# Editing a nanobody against a bacterial 3'-5' exoribonuclease

The target was a bacterial 3'-5' exoribonuclease, possibly one domain of a larger protein. The site lay mainly along its C-terminal helix and a neighboring stretch of helix and loop, a surface mixing aromatic, aliphatic and charged side chains. All structures and binding outcomes described here were predicted by computation rather than measured.

Target sequence: MSRLWFDTEFIDDGRRIELLSIGVVRDDGATYYAEPIEADREAVNPWVRENVLPKLCGPQKARHEIAADLVAFAGANPEWWAYYADYDWVALCQLFGPMVDLPSGWPMFCRDLEQLAVDLGIDIESSVPPSGQHHALADAEWTRAAWDFCQSVKLGSESVL

Starting nanobody (VHH) sequence: QVQLVESGGGLVQPGGSLRLSCAASGFKLDSDGVRNTGWFRQAPGQGLEAVAAILGDGDYTYYADSVKGRFTISRDNSKNTLYLQMNSLRAEDTAVYYCAALIQDEDDSGKLEKYWGQGTLVTVSS

In silico complex, binder last:
């Protein structure tokens, strides 16, 4: 089992979510980053154009190549984490088609760092301020660091040592 | 064997300063398996509180709201030592301070283990 933290940048027009970039950090510290070449970068809203597009620096790959890369990177029985994960998970899953076509051994749900933080009584952005980079890999690295902080609090609060 | 040893606690007046040290042995603070290192405290009759931590290769830090601007966490990898500089101390900072490390198990389990020092007492009293 591998644990993965990821983030995406995407187009959201209120009806569709379209992946612009994905960044992933694995529990051994390895990283993955890619930008779908098929993305319609001219269809982005002004905020994405101003804050996200300038940060896209490649590599660009076909969606099917990114899907294959993620299967190899995640390994068997991955555990996926993201921050406010709902749209990130949809964007990732769409690389494989409908949800039921996810790779064998993959979960049908993503774990949400915000849910973990809320359950622990942590305001995670106040506790571990994000870099504000609006880059999927940098944000995934923050997600792992913030997750690690939540684990420290959780294990401290449950300590019977 | 993983070991953390705190020092530098003591009695200090309000407004004073102390520097806590945590010497680590049996592992390197900058090794890939060390997910974070930091300080917790426990005041009499209270639960443990996270005070400060160094996260993700040092790219991120945590400070409790009650200590922001007054406390600074740092580490010296050449001495394998974690520090907590405590300035402008207040009576409510009185507690036993513990050094802690979150370390990833080296096998395939991905299990996280938390290691603690013995604690050092800080008393802030006039």

Numbering is sequential along each chain and follows no antibody scheme.

In the starting model, the nanobody's CDR1 supplied polar contacts: Arg35 formed a salt bridge with target Asp148, while Asn36 hydrogen-bonded to that aspartate's backbone and to target Ser152. Leu55, Tyr60 and Tyr62 of CDR2 covered a patch around target Val128 and Phe149. CDR3 and several framework residues lay along the helix between target Trp147 and Gly156. Each design below was made from, and compared with, the best design up to that point, called the reference.

## Leu102Asn

Predicted engagement of the target by the Leu102Asn variant waned sharply. In the reference, this CDR3 leucine rested against target Asp148, the residue also held by the nanobody's Arg35 and Asn36. With asparagine there, the nanobody could not be placed reliably. Asparagine is close to leucine in size, so the loss of nonpolar surface beside those polar bonds was a plausible cause. The edit was dropped.

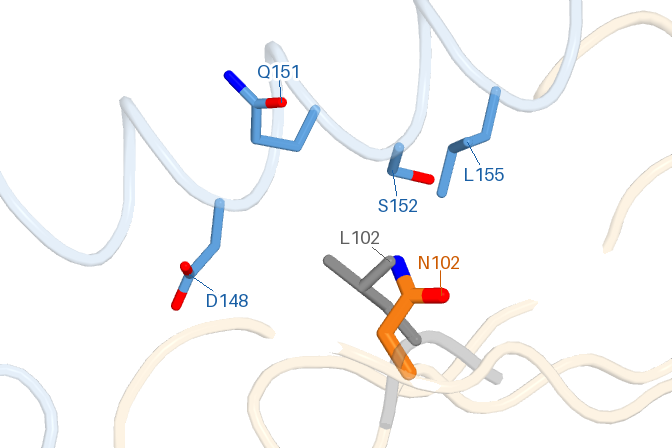
Leu102Asn, with the old side chain in gray, the new one in orange, and target Asp148, Gln151, Ser152 and Leu155 in blue. Each close-up shows one of several predicted models, with close polar atoms joined by dashes; the discussion ignores those that don't recur across predictions.

## Tyr62Asn

The modeling suggested that Tyr62Asn greatly loosened binding compared with the reference. The CDR2 tyrosine had lain against target Ser127 and Phe149, and the variant gave no trustworthy binding geometry. A short amide cannot cover a phenylalanine as an aromatic ring can, which may have accounted for the loss. Tyr62 stayed.

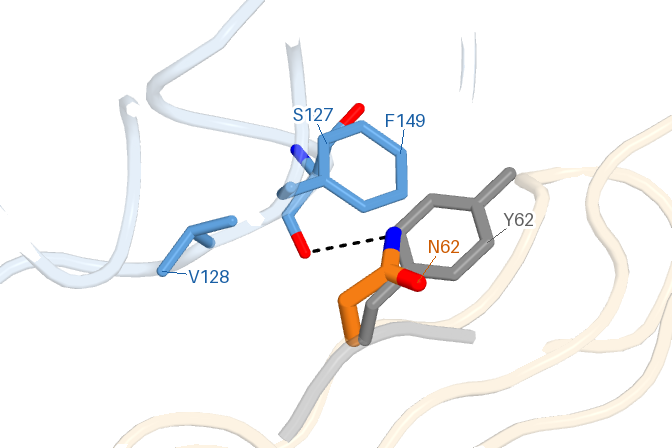
Tyr62Asn beside target Ser127, Val128 and Phe149.

## Leu102Ser

Relative to the reference, Leu102Ser probably bound far worse, and it was discarded. The leucine that had met target Asp148 gave way to a small hydroxyl-bearing side chain, and the prediction again failed to settle on a complex. Serine, like asparagine, could in principle hydrogen-bond to an aspartate, but that possibility seemed a poor substitute for the leucine's packing.

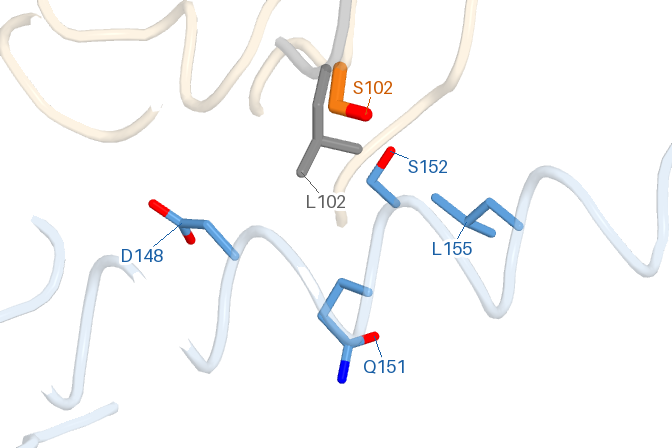
Leu102Ser with target Asp148, Gln151, Ser152 and Leu155.

## Gly110Leu

Computed engagement of the target intensified with Gly110Leu, and this design became the reference. The CDR3 glycine had only grazed target Arg3. Leucine settled against Met1, Ser2 and Arg3 at the target's N terminus and against nearby Asp27, and its backbone formed a hydrogen bond to Arg3.

The gain likely came from giving CDR3 a foothold beyond the main helix. Replacing glycine also restricts a loop's backbone, which might have helped position the hydrogen bond, although the two effects could not be separated.

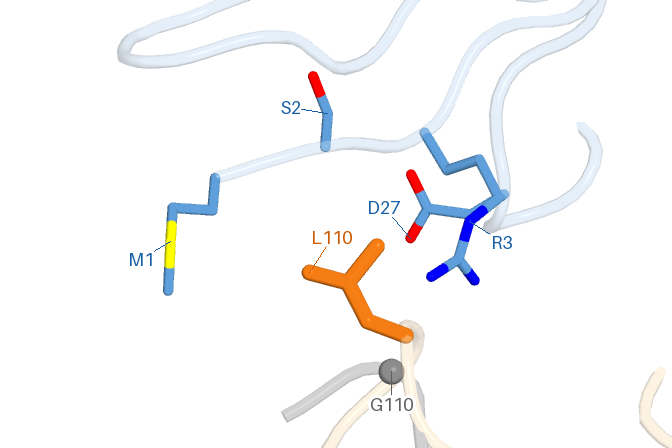
Gly110Leu among target Met1, Ser2, Arg3 and Asp27.

## Leu102His

The calculation suggested that Leu102His, made on the new reference, loosened binding severely. Where leucine had contacted target Asp148, histidine left no dependable complex to inspect. Its ring offers bulk, but is flat and polar. With polar replacements of quite different sizes all faring badly, the simplest reading was that this position needed hydrophobic character. Leu102 was retained.

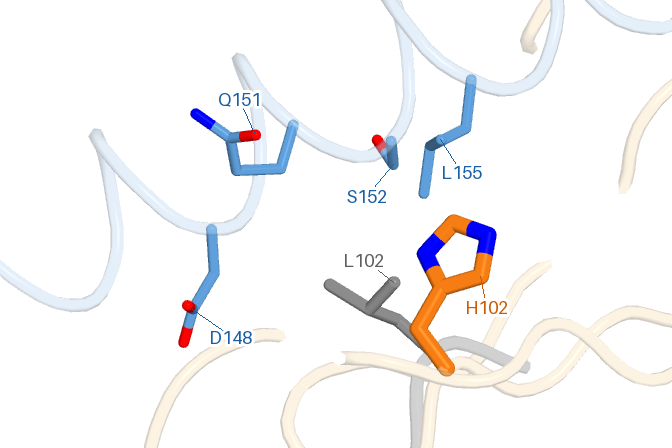
Leu102His near target Asp148, Gln151, Ser152 and Leu155.

## Arg35Val

Compared with the reference, Arg35Val probably bound much more weakly, and it was not kept. The CDR1 arginine had lain against target Arg144 and Asp148, pairing its charge with the aspartate. Valine instead touched target Trp147, Asp148 and Gln151, and the nanobody shifted. Its Asp32 reached target Asp28, and its Phe40 moved from target Ser152 to Leu155 and Gly156. Its Ala50 and Leu102 lost contact with target Phe149 and Asp148, respectively.

The edit removed a close approach of like charges at target Arg144, but the salt bridge was apparently worth much more than any repulsion relieved.

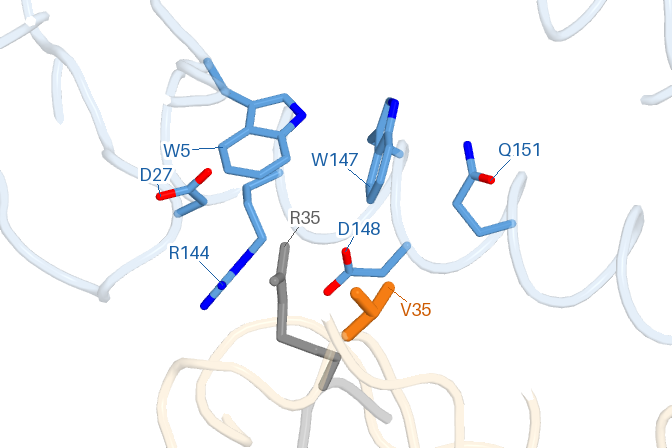
Arg35Val with target Trp5, Asp27, Arg144, Trp147, Asp148 and Gln151.

## Leu112Asn

Modeled engagement of the target fell steeply in the Leu112Asn variant. This CDR3 leucine had nestled against target Trp147 and Gln151, whereas asparagine made only glancing contact with Trp147 and Asp148. A tryptophan's broad ring suits an aliphatic partner, and an amide is costly to withdraw from water without compensating hydrogen bonds. Lost hydrophobic packing was the likely explanation, and the reference stood.

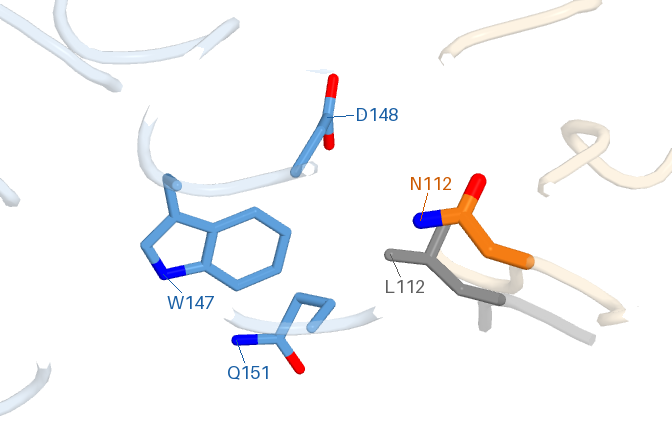
Leu112Asn beside target Trp147, Asp148 and Gln151.

## Arg35Leu

The prediction indicated that Arg35Leu made binding far looser than in the reference. No convincing arrangement of the two proteins emerged, so there were no new contacts to compare. Leucine preserves some of arginine's aliphatic reach but cannot form its salt bridge to target Asp148, which suggested that hydrocarbon contact alone was insufficient here. The edit was set aside.

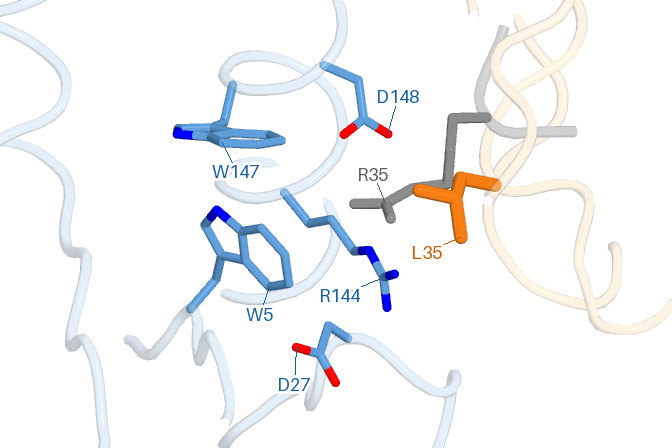
Arg35Leu with target Trp5, Asp27, Arg144, Trp147 and Asp148.

## Arg35Tyr

Against the reference, Arg35Tyr probably bound far worse, and its position on the target was uncertain. Tyrosine is large and can donate a hydrogen bond, yet it shares with valine and leucine the lack of a positive charge. Together these designs pointed to the ion pair with target Asp148 as the important feature, though arginine's length and shape could also have mattered. Arg35 remained.

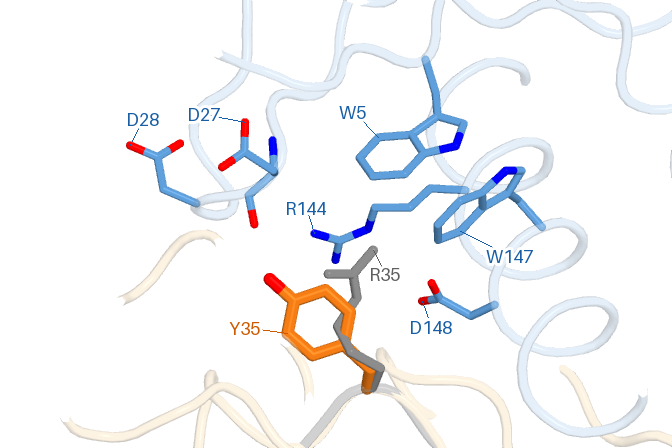
Arg35Tyr laid onto the reference's pose, with target Trp5, Asp27, Asp28, Arg144, Trp147 and Asp148.

## Leu55Thr

Predicted engagement by the Leu55Thr variant weakened greatly, so the leucine was kept. In CDR2 it had spanned target Val128 and Phe149, while threonine met only Ala145 in a displaced complex. The nanobody's Asp57 gained a salt bridge to target Arg144, and its Phe40 picked up target Leu155 and Gly156. However, its Arg35, Ala50 and Tyr62 lost their packing against target Arg144, Phe149 and Ser127, respectively.

The shorter, more polar threonine seemed unable to fill the hydrophobic patch, and the new salt bridge did not make up the difference.

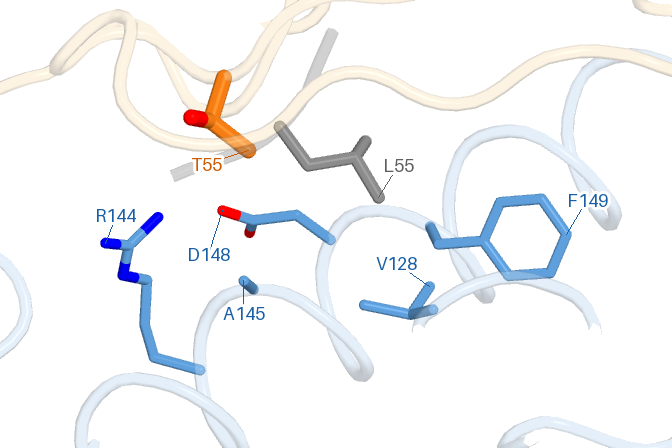
Leu55Thr among target Val128, Arg144, Ala145, Asp148 and Phe149.

## Lys114Leu

The modeled complex suggested that Lys114Leu tightened binding relative to the reference. The CDR3 lysine had touched target Ser152 and Leu155 and hydrogen-bonded to the Ser152 backbone. Leucine kept only the contact with Leu155.

The contacts alone therefore did not explain the gain. Possibly a leucine made a better partner for the target's leucine, and avoided the cost of partly burying a charge. The edit was carried forward, making Gly110Leu+Lys114Leu the reference.

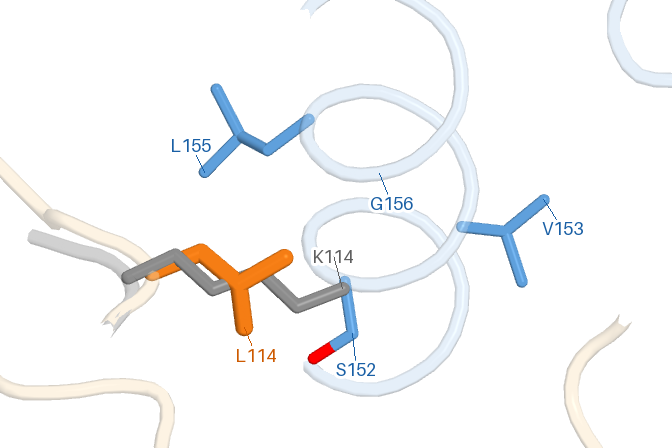
Lys114Leu alongside target Ser152, Val153, Leu155 and Gly156.

## Ser109Tyr

Relative to this reference, Ser109Tyr probably bound about equally well. The CDR3 serine had scarcely reached target Asp27. Tyrosine lay against both Asp27 and Asp28, but the nanobody's neighboring Leu110 lost its own contact with Asp27. The larger side chain appeared to trade one contact for another on an acidic loop that offered little to an aromatic ring. The edit was not adopted.

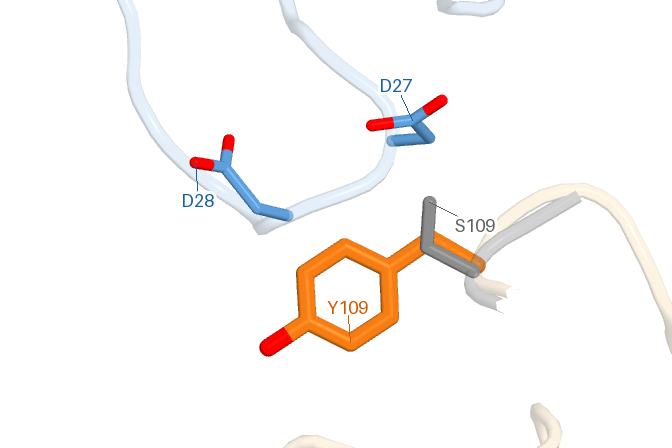
Ser109Tyr next to target Asp27 and Asp28.

## Tyr60Asp

Computed engagement of the target dropped drastically with Tyr60Asp, which was rejected. The CDR2 tyrosine had covered target Val128, Trp142 and Ala145, and with aspartate the complex could not be modeled with confidence. The edit removed a broad ring and offered a carboxylate to a nonpolar patch, and either change could have contributed.

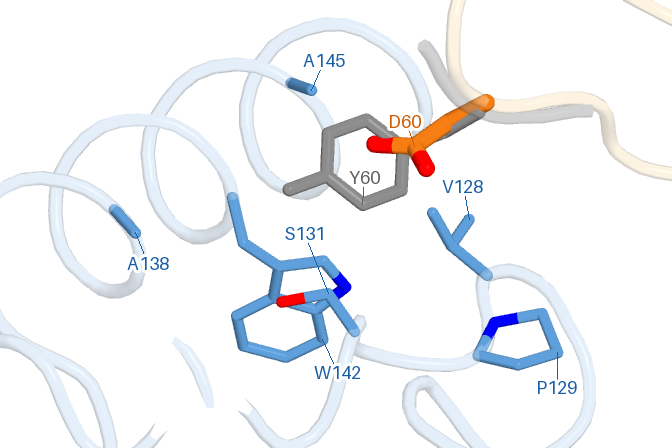
Tyr60Asp laid onto the reference's pose, with target Val128, Pro129, Ser131, Ala138, Trp142 and Ala145.

## Tyr60Met

The modeled complex suggested that Tyr60Met left binding essentially as it was in the reference. Methionine maintained contact with target Trp142 and Ala145 while giving up Val128. A flexible nonpolar chain thus seemed an adequate stand-in, implying that hydrophobic bulk mattered more here than aromaticity. With no clear gain, the reference kept its tyrosine.

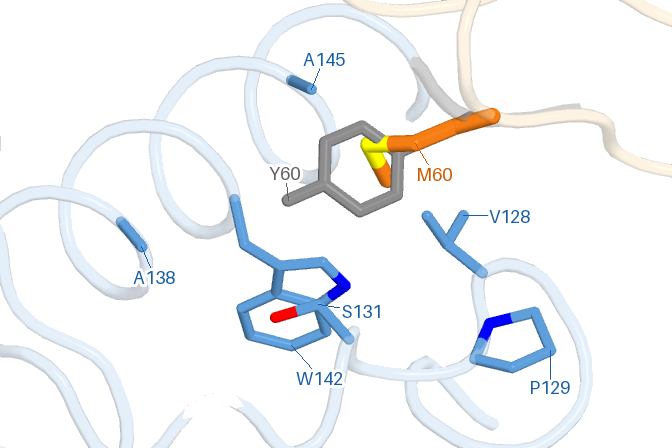
Tyr60Met with target Val128, Pro129, Ser131, Ala138, Trp142 and Ala145.

## Tyr60Phe

Tyr60Phe probably bound about the same as the reference and did not replace it. Phenylalanine stayed against target Trp142 and Ala145, exchanging Val128 for Glu141. Elsewhere, the nanobody's framework Lys68 regained a hydrogen bond to the backbone of target Ser126 that had been present in the starting model. As with methionine, both the tyrosine hydroxyl and this position's contact with Val128 appeared dispensable.

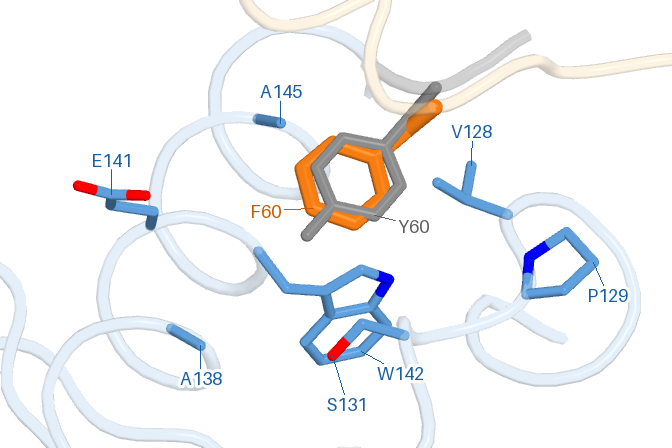
Tyr60Phe among target residues including Val128, Glu141, Trp142 and Ala145.

## Ser109Leu

Predicted engagement by the Ser109Leu variant persisted largely unchanged. In place of the serine's faint contact with target Asp27, leucine leaned on Asp28, and the nanobody's Leu110 again parted from Asp27. Tyrosine had produced a similar exchange, suggesting that extra bulk at position 109 came at its neighbor's expense. Ser109 was retained.

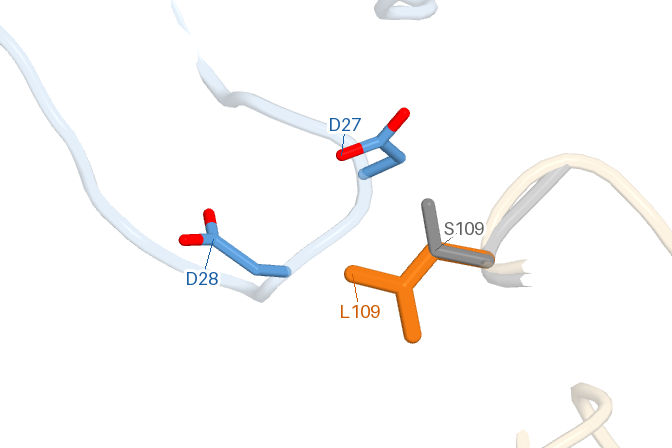
Ser109Leu next to target Asp27 and Asp28.

## Gly110Leu+Lys114Leu

The best design overall was Gly110Leu+Lys114Leu, which was predicted to bind far better than the starting nanobody.

Final sequence: QVQLVESGGGLVQPGGSLRLSCAASGFKLDSDGVRNTGWFRQAPGQGLEAVAAILGDGDYTYYADSVKGRFTISRDNSKNTLYLQMNSLRAEDTAVYYCAALIQDEDDSLKLELYWGQGTLVTVSS

Its interface was modeled with confidence. The original CDR1 and CDR2 contacts were preserved, while Leu110 lay against the target's N terminus and Leu114 against target Leu155. Compared with the start, the nanobody also showed a hydrogen bond from Gln104 to the backbone of target Asp27, and framework contacts from Leu48 to target Val160 and from Trp116 to target Ser159. The Lys68 hydrogen bond was absent. None of these secondary differences was tested on its own.

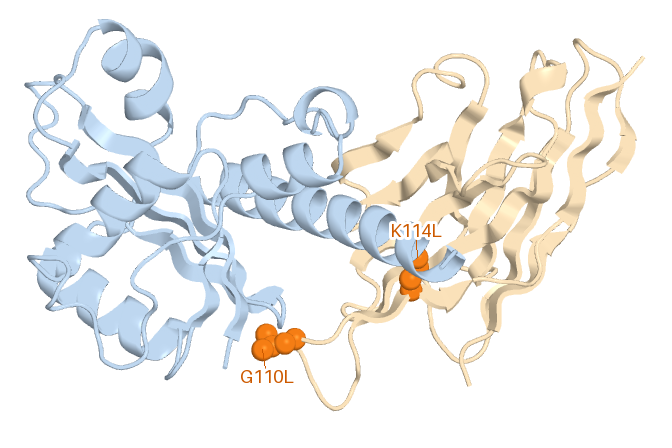
The whole Gly110Leu+Lys114Leu complex, with the target in pale blue, the nanobody in pale orange and the side chains that differ from the start as orange spheres.

## What this target wanted from a binder

The predictions favored a charged anchor surrounded by hydrophobic packing. The anchor was the nanobody's Arg35, paired with target Asp148 despite the nearby Arg144, with Leu102 resting on the same aspartate. In CDR2, they favored Leu55 over target Val128 and Phe149, Tyr62 against Phe149, and a sizable, largely nonpolar residue at position 60 facing target Trp142 and Ala145. Tyrosine, phenylalanine and methionine served about equally there.

In CDR3, the models preferred leucine at position 112 against target Trp147, at 110 against the target's N terminus, and at 114 against target Leu155. The latter two provided the predicted gains, whereas enlarging position 109 only rearranged contacts.

The predictions argued against replacing Arg35 with a neutral residue, putting polar side chains in place of Leu55, Leu102 or Leu112, shrinking Tyr62 to an amide, or placing an acid at position 60. Added hydrophobicity helped modeled binding only at particular positions, and it was no substitute for the arginine facing Asp148.